Engineer: One phenylalanine in this site has its ring surrounded by binder side chains and its backbone hydrogen-bonded as well. It belongs to our target, an ester cyclase from Bacteroidota.

Target sequence: MDESKSETSQTVYAVSRAILQANWEKLDNLLDPDFTYTGDGYHFSKDEYIGFMQDLRGAFSNFEMILEKTITENDFVSIRFTSKVVNTGSFMGSPANQKNLTITGIFQRKVANGKVLQEWQTTDLLGTMSQIGFGATFGYAVFVTGFKLKQKPIRRKPNDFLHINGNVSNFDMLKAKEKNTYIKNYLKKN

Starting minibinder: MDEELQEVIDEFNAMLESGELTPDEAYMIAGLKLVKLYRENEPDDPEEYREAFELIMRKYYEAVNN

Analyst: That is the target's Phe147, on a helical surface with Phe134, Phe138 and Phe143, facing the binder's second and third helices. Every structure and outcome here is computed, not measured. Residues numbered up to 66 are the binder's, and higher ones the target's.

Engineer: How do p.Glu51Asp and p.Arg58His compare with the starting design? In helix 3, Glu51 has no steady contact and Arg58 rests on target Pro95.

Analyst: The variant probably matches it, so the start remains the incumbent, our best so far. His58 still meets Pro95 and Asp51 stays uninvolved, leaving the interface much the same.

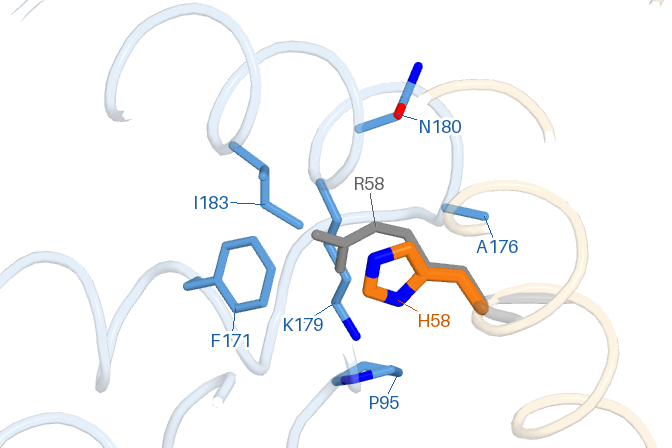
Position 58 in p.Arg58His near target Pro95, with the old side chain gray, the new one orange and target residues blue. In every panel, a dashed line is a polar contact in that particular model; the text counts only contacts that most of the models share.

Engineer: Do p.Glu47Ala, p.Arg50Gln and p.Val64Glu undermine the incumbent? All are in helix 3, where Arg50 touches target Phe143 and Leu149 and the other two lack steady contacts.

Analyst: No, they are predicted to build on it, and all carry forward. Gln50 keeps those neighbors, adds Ala176 and hydrogen-bonds to Asn180. Ala47 meets Lys177, while Glu64 has no steady partner. Binder Asp45 and Glu51 also gain hydrogen bonds to this lysine-rich stretch, which may prefer a neutral amide to arginine, though the credit can't be divided.

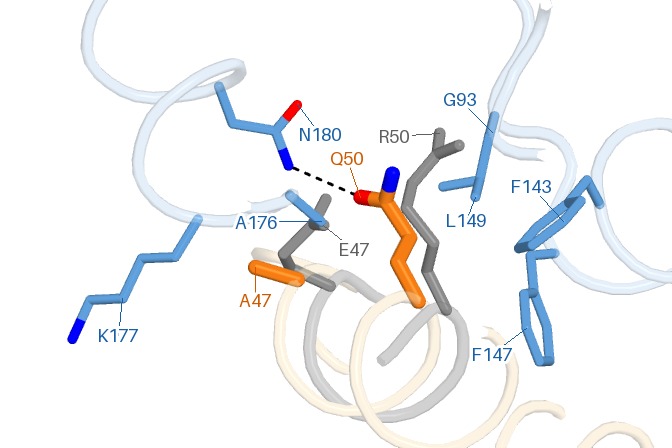
The substitutions p.Arg50Gln and p.Glu47Ala near target Leu149, Ala176, Lys177 and Asn180.

Engineer: I only have budget for variants predicted to improve binding. Do p.Tyr27Gln, p.Pro46Phe and p.Met57Ile qualify? Tyr27, in helix 2, lies against target Phe134 and Phe138 and bonds to the backbone of Gly135 and Gly139. Loop residue Pro46 touches Leu149, and Met57, in helix 3, covers Ser94, Pro95, Gly139 and Phe143.

Analyst: They don't; predicted binding falls steeply, and no reliable bound arrangement emerges. Lost nonpolar surface, a looser loop or isoleucine's branching could each be responsible.

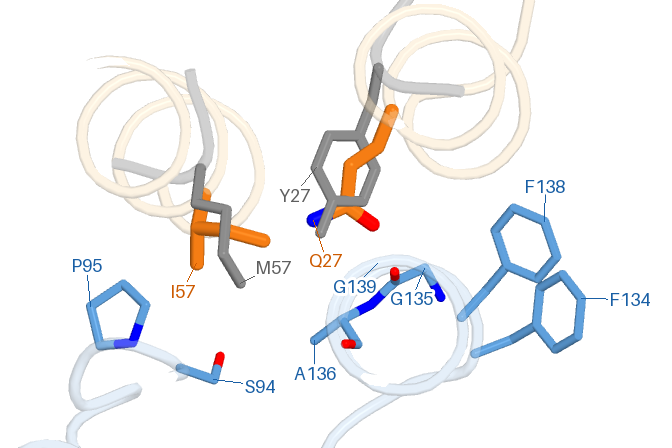
The substitutions p.Tyr27Gln and p.Met57Ile, with target Pro95, Phe134 and Phe138.

Engineer: Is the binder predicted to be worse after p.Asp24Ser, p.Leu34Ser and p.Met57Lys? In helix 2, Asp24 touches target Phe134 and Leu34 touches Phe147; Met57 sits between Pro95 and Phe143.

Analyst: Yes, it is expected to bind far worse, and its placement is uncertain. Making two greasy contacts polar plausibly explains that.

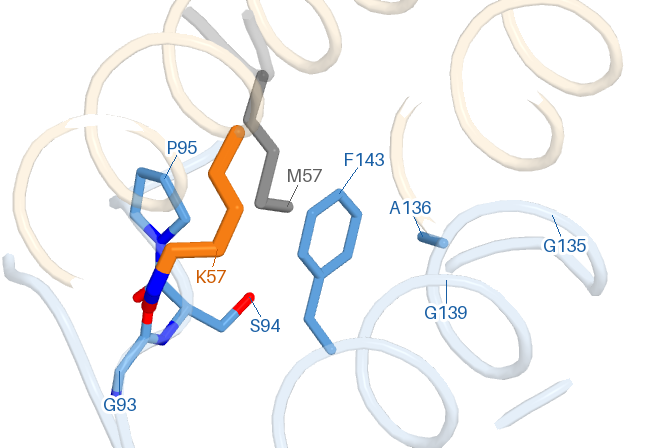
The substitution p.Met57Lys, with target Ser94, Pro95 and Phe143.

Engineer: How does computed binding shift with p.Met57Arg alone, replacing that same methionine against Pro95 and Phe143?

Analyst: The prediction shifts sharply downward. Arg57 keeps those neighbors and hydrogen-bonds to target Ser94, but loses Gly139, as does Tyr27's backbone bond. Even new bonds from binder Arg39 don't compensate. I infer that this largely nonpolar spot accommodates a charge poorly.

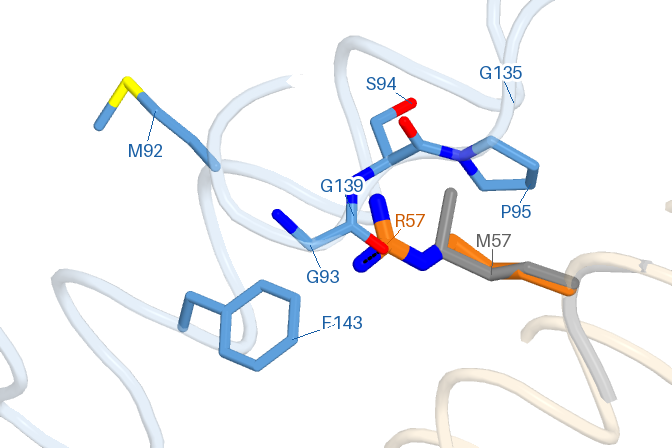
The substitution p.Met57Arg near target Ser94, Pro95, Gly139 and Phe143.

Engineer: Tell me plainly whether p.Leu34Trp with p.Gln50Leu helps or harms. Leu34 leans on target Phe147, and Gln50 bonds to Asn180 beside Leu149.

Analyst: It harms predicted binding greatly, leaving no trustworthy complex. Tryptophan may crowd Phe147, and leucine cannot supply the amide's hydrogen bond.

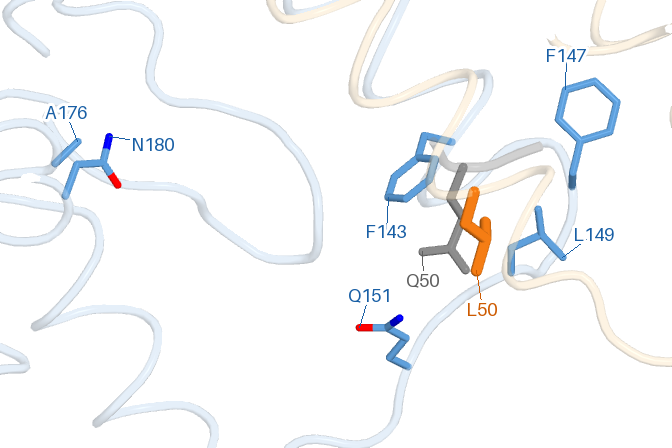
The substitution p.Gln50Leu, with target Leu149, Ala176 and Asn180.

Engineer: Evaluate p.Ala47Glu, which restores the original residue where alanine touches target Lys177.

Analyst: It probably ties, and Ala47 stays. Glu47 meets Asn180 and forms a salt bridge with Lys184, and Glu54 gains a backbone bond to Ala176, but the bonds from Asp45 and Glu51 disappear. That looks like an even trade, and suggests alanine was not the main source of the earlier gain.

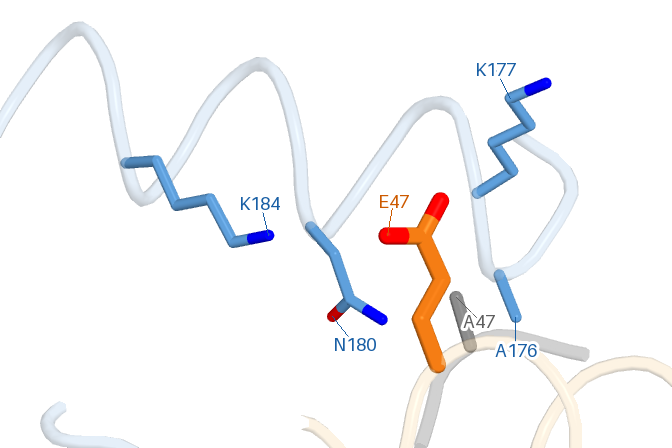
The substitution p.Ala47Glu near target Lys177, Asn180 and Lys184.

Engineer: Do p.Pro23Ile and p.Asp24Leu undercut the incumbent? Early in helix 2, Pro23 has no steady contact and Asp24 lies against target Phe134.

Analyst: No, modelled binding improves, and both are kept. Leu24 sits on Phe134, likely a better partner for an aromatic ring than a carboxylate is. Ile23 makes no steady contact but could act through the helix. Elsewhere, Met57 and Tyr61 gain Ala136, while Tyr27 leaves Phe134 and Phe53 leaves Phe138.

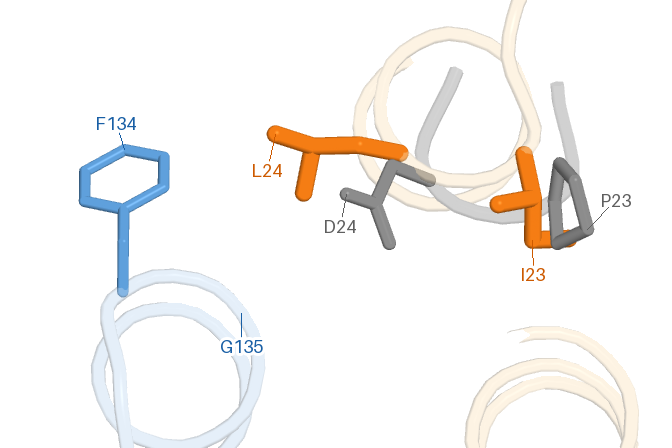
The substitutions p.Asp24Leu and p.Pro23Ile near target Phe134 and Gly135.

Engineer: Does p.Tyr27Leu qualify as an improvement? Tyr27 covers target Gly135 and Phe138 and hydrogen-bonds to the backbone at Gly135 and Gly139.

Analyst: It qualifies; predicted binding rises, making this the incumbent. Leu27 retains the packing without the hydrogen bonds, and Met57 exchanges Ser94 and Ala136 for Phe143. Glycines leave the target helix open to close approach, so a compact hydrophobe may fit better than tyrosine.

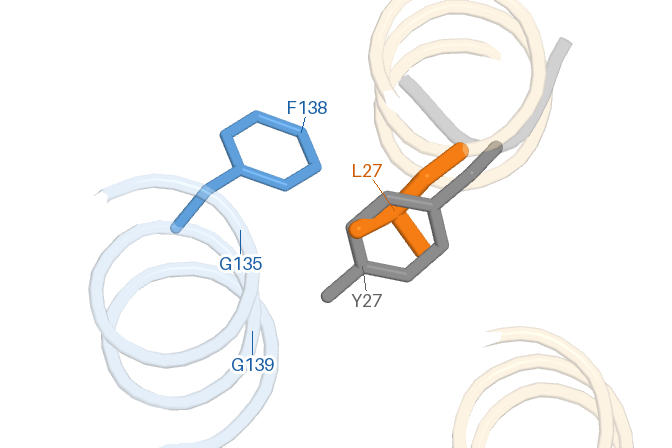
The substitution p.Tyr27Leu near target Gly135, Phe138 and Gly139.

Engineer: Is modelled binding worse with p.Ala47Ser, p.Phe53Glu and p.Glu54Met, all in helix 3? Ala47 touches target Ala176 and Lys177; Phe53 nestles among Gly139, Val142, Phe143 and Phe147; Glu54 touches Phe143.

Analyst: Yes, the prediction is much worse. Ser47 adds a bond to Asn180, which Asp45 loses, and Met54 turns toward Ser94 and Pro95. Glu53 puts a charge among Val142 and the phenylalanines, my main suspect, though it isn't isolated.

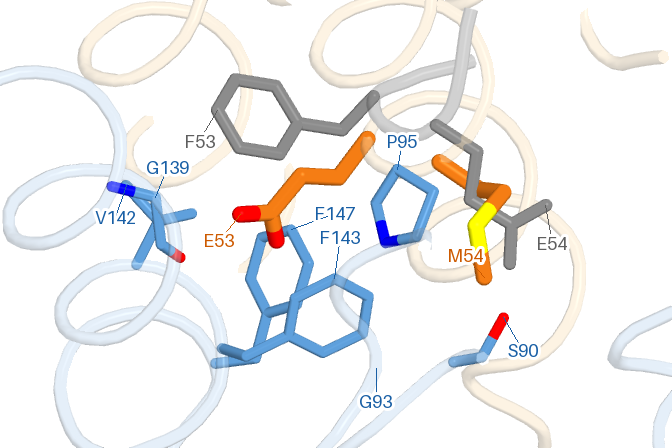
The substitutions p.Phe53Glu and p.Glu54Met near target Pro95, Val142, Phe143 and Phe147.

Engineer: Does predicted binding move with p.Tyr38Lys? Tyr38, in helix 2, presses on target Phe147 and bonds to its backbone.

Analyst: Computed binding hardly moves, so tyrosine stays. Lys38 makes both interactions, and Val35 gains contact with Phe147. Apparently a long side chain ending in a hydrogen-bond donor suffices.

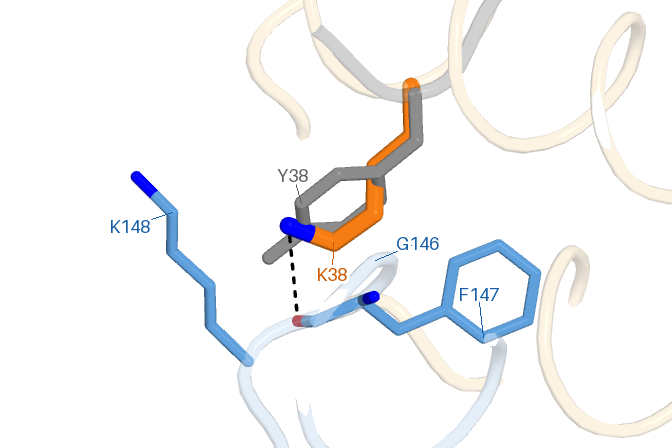
The substitution p.Tyr38Lys beside target Gly146, Phe147 and Lys148.

Engineer: Do p.Phe53Thr and p.Tyr60Gln help or harm? Phe53 fills the space by target Val142, Phe143 and Phe147, and Tyr60, farther along helix 3, covers Gly135.

Analyst: They are predicted to harm severely, with no dependable docking. Both remove aromatic surface, and threonine is probably too small for the space at position 53.

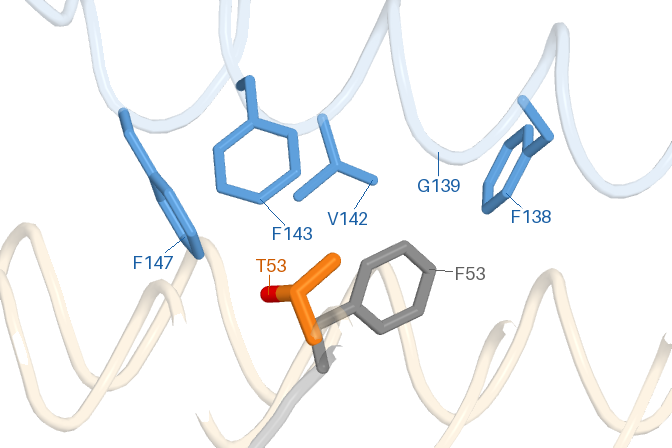
The substitution p.Phe53Thr, with target Val142, Phe143 and Phe147.

Engineer: Weigh p.Leu32Pro, p.Gln50Trp and p.Glu54Ala against the incumbent. Leu32 touches target Phe138, Gln50 bonds to Asn180, and Glu54 rests on Phe143.

Analyst: They probably underperform it by a wide margin. Pro32 still meets Phe138 but may distort helix 2. Trp50 reaches Phe147 and Gln151 at the cost of the Asn180 bond, and Ala54 only grazes the target. Val35 also loses Val142 and Met57 loses Phe143, suggesting a looser center.

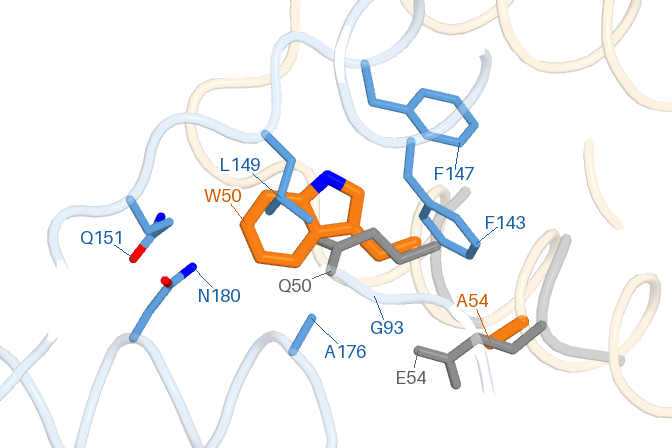
The substitutions p.Gln50Trp and p.Glu54Ala near target Phe143, Phe147, Leu149 and Asn180.

Engineer: Do p.Leu24Ala, p.Val35Glu and p.Tyr61Phe undermine it? Leu24 touches target Phe134; Val35, in helix 2, meets Val142 and Gly146; Tyr61, in helix 3, spans Pro95, Ala96, Asn97 and Ala136.

Analyst: Yes, heavily, by the prediction. Phe61 keeps the same neighbors and Ala24 still reaches Phe134, but Glu35 loses Val142. A charge there and less bulk at position 24 seem likelier causes than the missing hydroxyl.

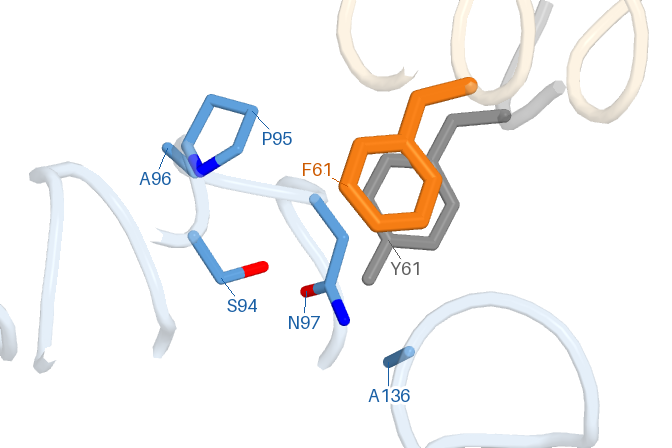
The substitution p.Tyr61Phe near target Pro95, Ala96, Asn97 and Ala136.

Engineer: Do p.Leu34Glu, p.Asp45Asn and p.Gln50Glu qualify as a gain? Leu34 lies on target Phe147, while Gln50 and loop residue Asp45 both bond to Asn180.

Analyst: They don't; expected binding plunges, and the binder can't be placed with confidence. Glu34 would set a charge against an aromatic ring, and the other substitutions may disturb the bonding to Asn180.

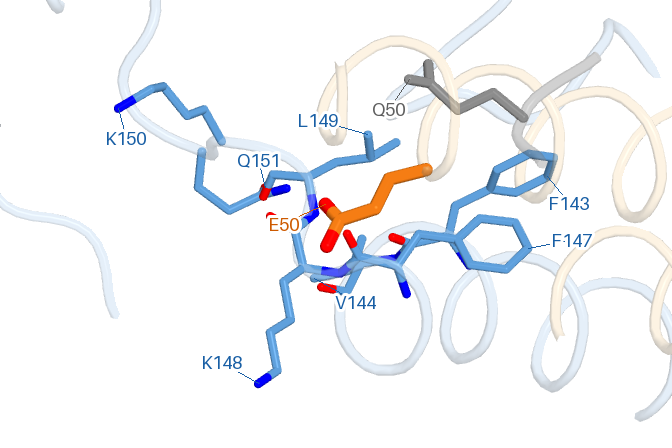
The substitution p.Gln50Glu, overlaid on the incumbent's pose, with target Phe143, Phe147 and Leu149.

Engineer: Which design comes out best overall?

Analyst: The one carrying p.Pro23Ile, p.Asp24Leu, p.Tyr27Leu, p.Glu47Ala, p.Arg50Gln and p.Val64Glu. It is predicted to bind far better than the start, through a confidently modelled interface in which Glu64 forms a salt bridge with target Lys99.

Its sequence: MDEELQEVIDEFNAMLESGELTILEALMIAGLKLVKLYRENEPDDPAEYQEAFELIMRKYYEAENN

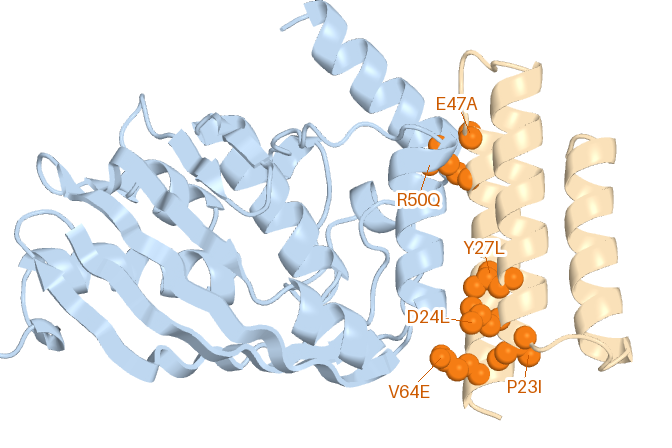
The whole final complex, target pale blue and binder pale orange, with side chains that differ from the start as orange spheres.

Engineer: So what does this target want from a binder?

Analyst: The predictions favor a hydrophobic center with polar edges. Leucines at binder positions 24 and 27, with Met28 and Leu32, cover the target's Phe134 to Phe138 patch. Leu34, Val35, Tyr49 and Phe53 surround Val142 and Phe147, Met57 bridges Pro95 and Phe143, and Tyr60 and Tyr61 cover Gly135 and Ala136. At the edges, Asp45 and Gln50 bond to Asn180, position 38 takes tyrosine or lysine, and positions 47, 51 and 58 tolerate the changes that tied.

The clearest thing to avoid is arginine at position 57. On evidence from combined substitutions only, the predictions also disfavor polar residues at 34, 35 and 53, tryptophan at 34, proline within helix 2, and leucine, tryptophan or glutamate at 50. Extra hydrogen bonds don't appear to make up for a poor nonpolar fit.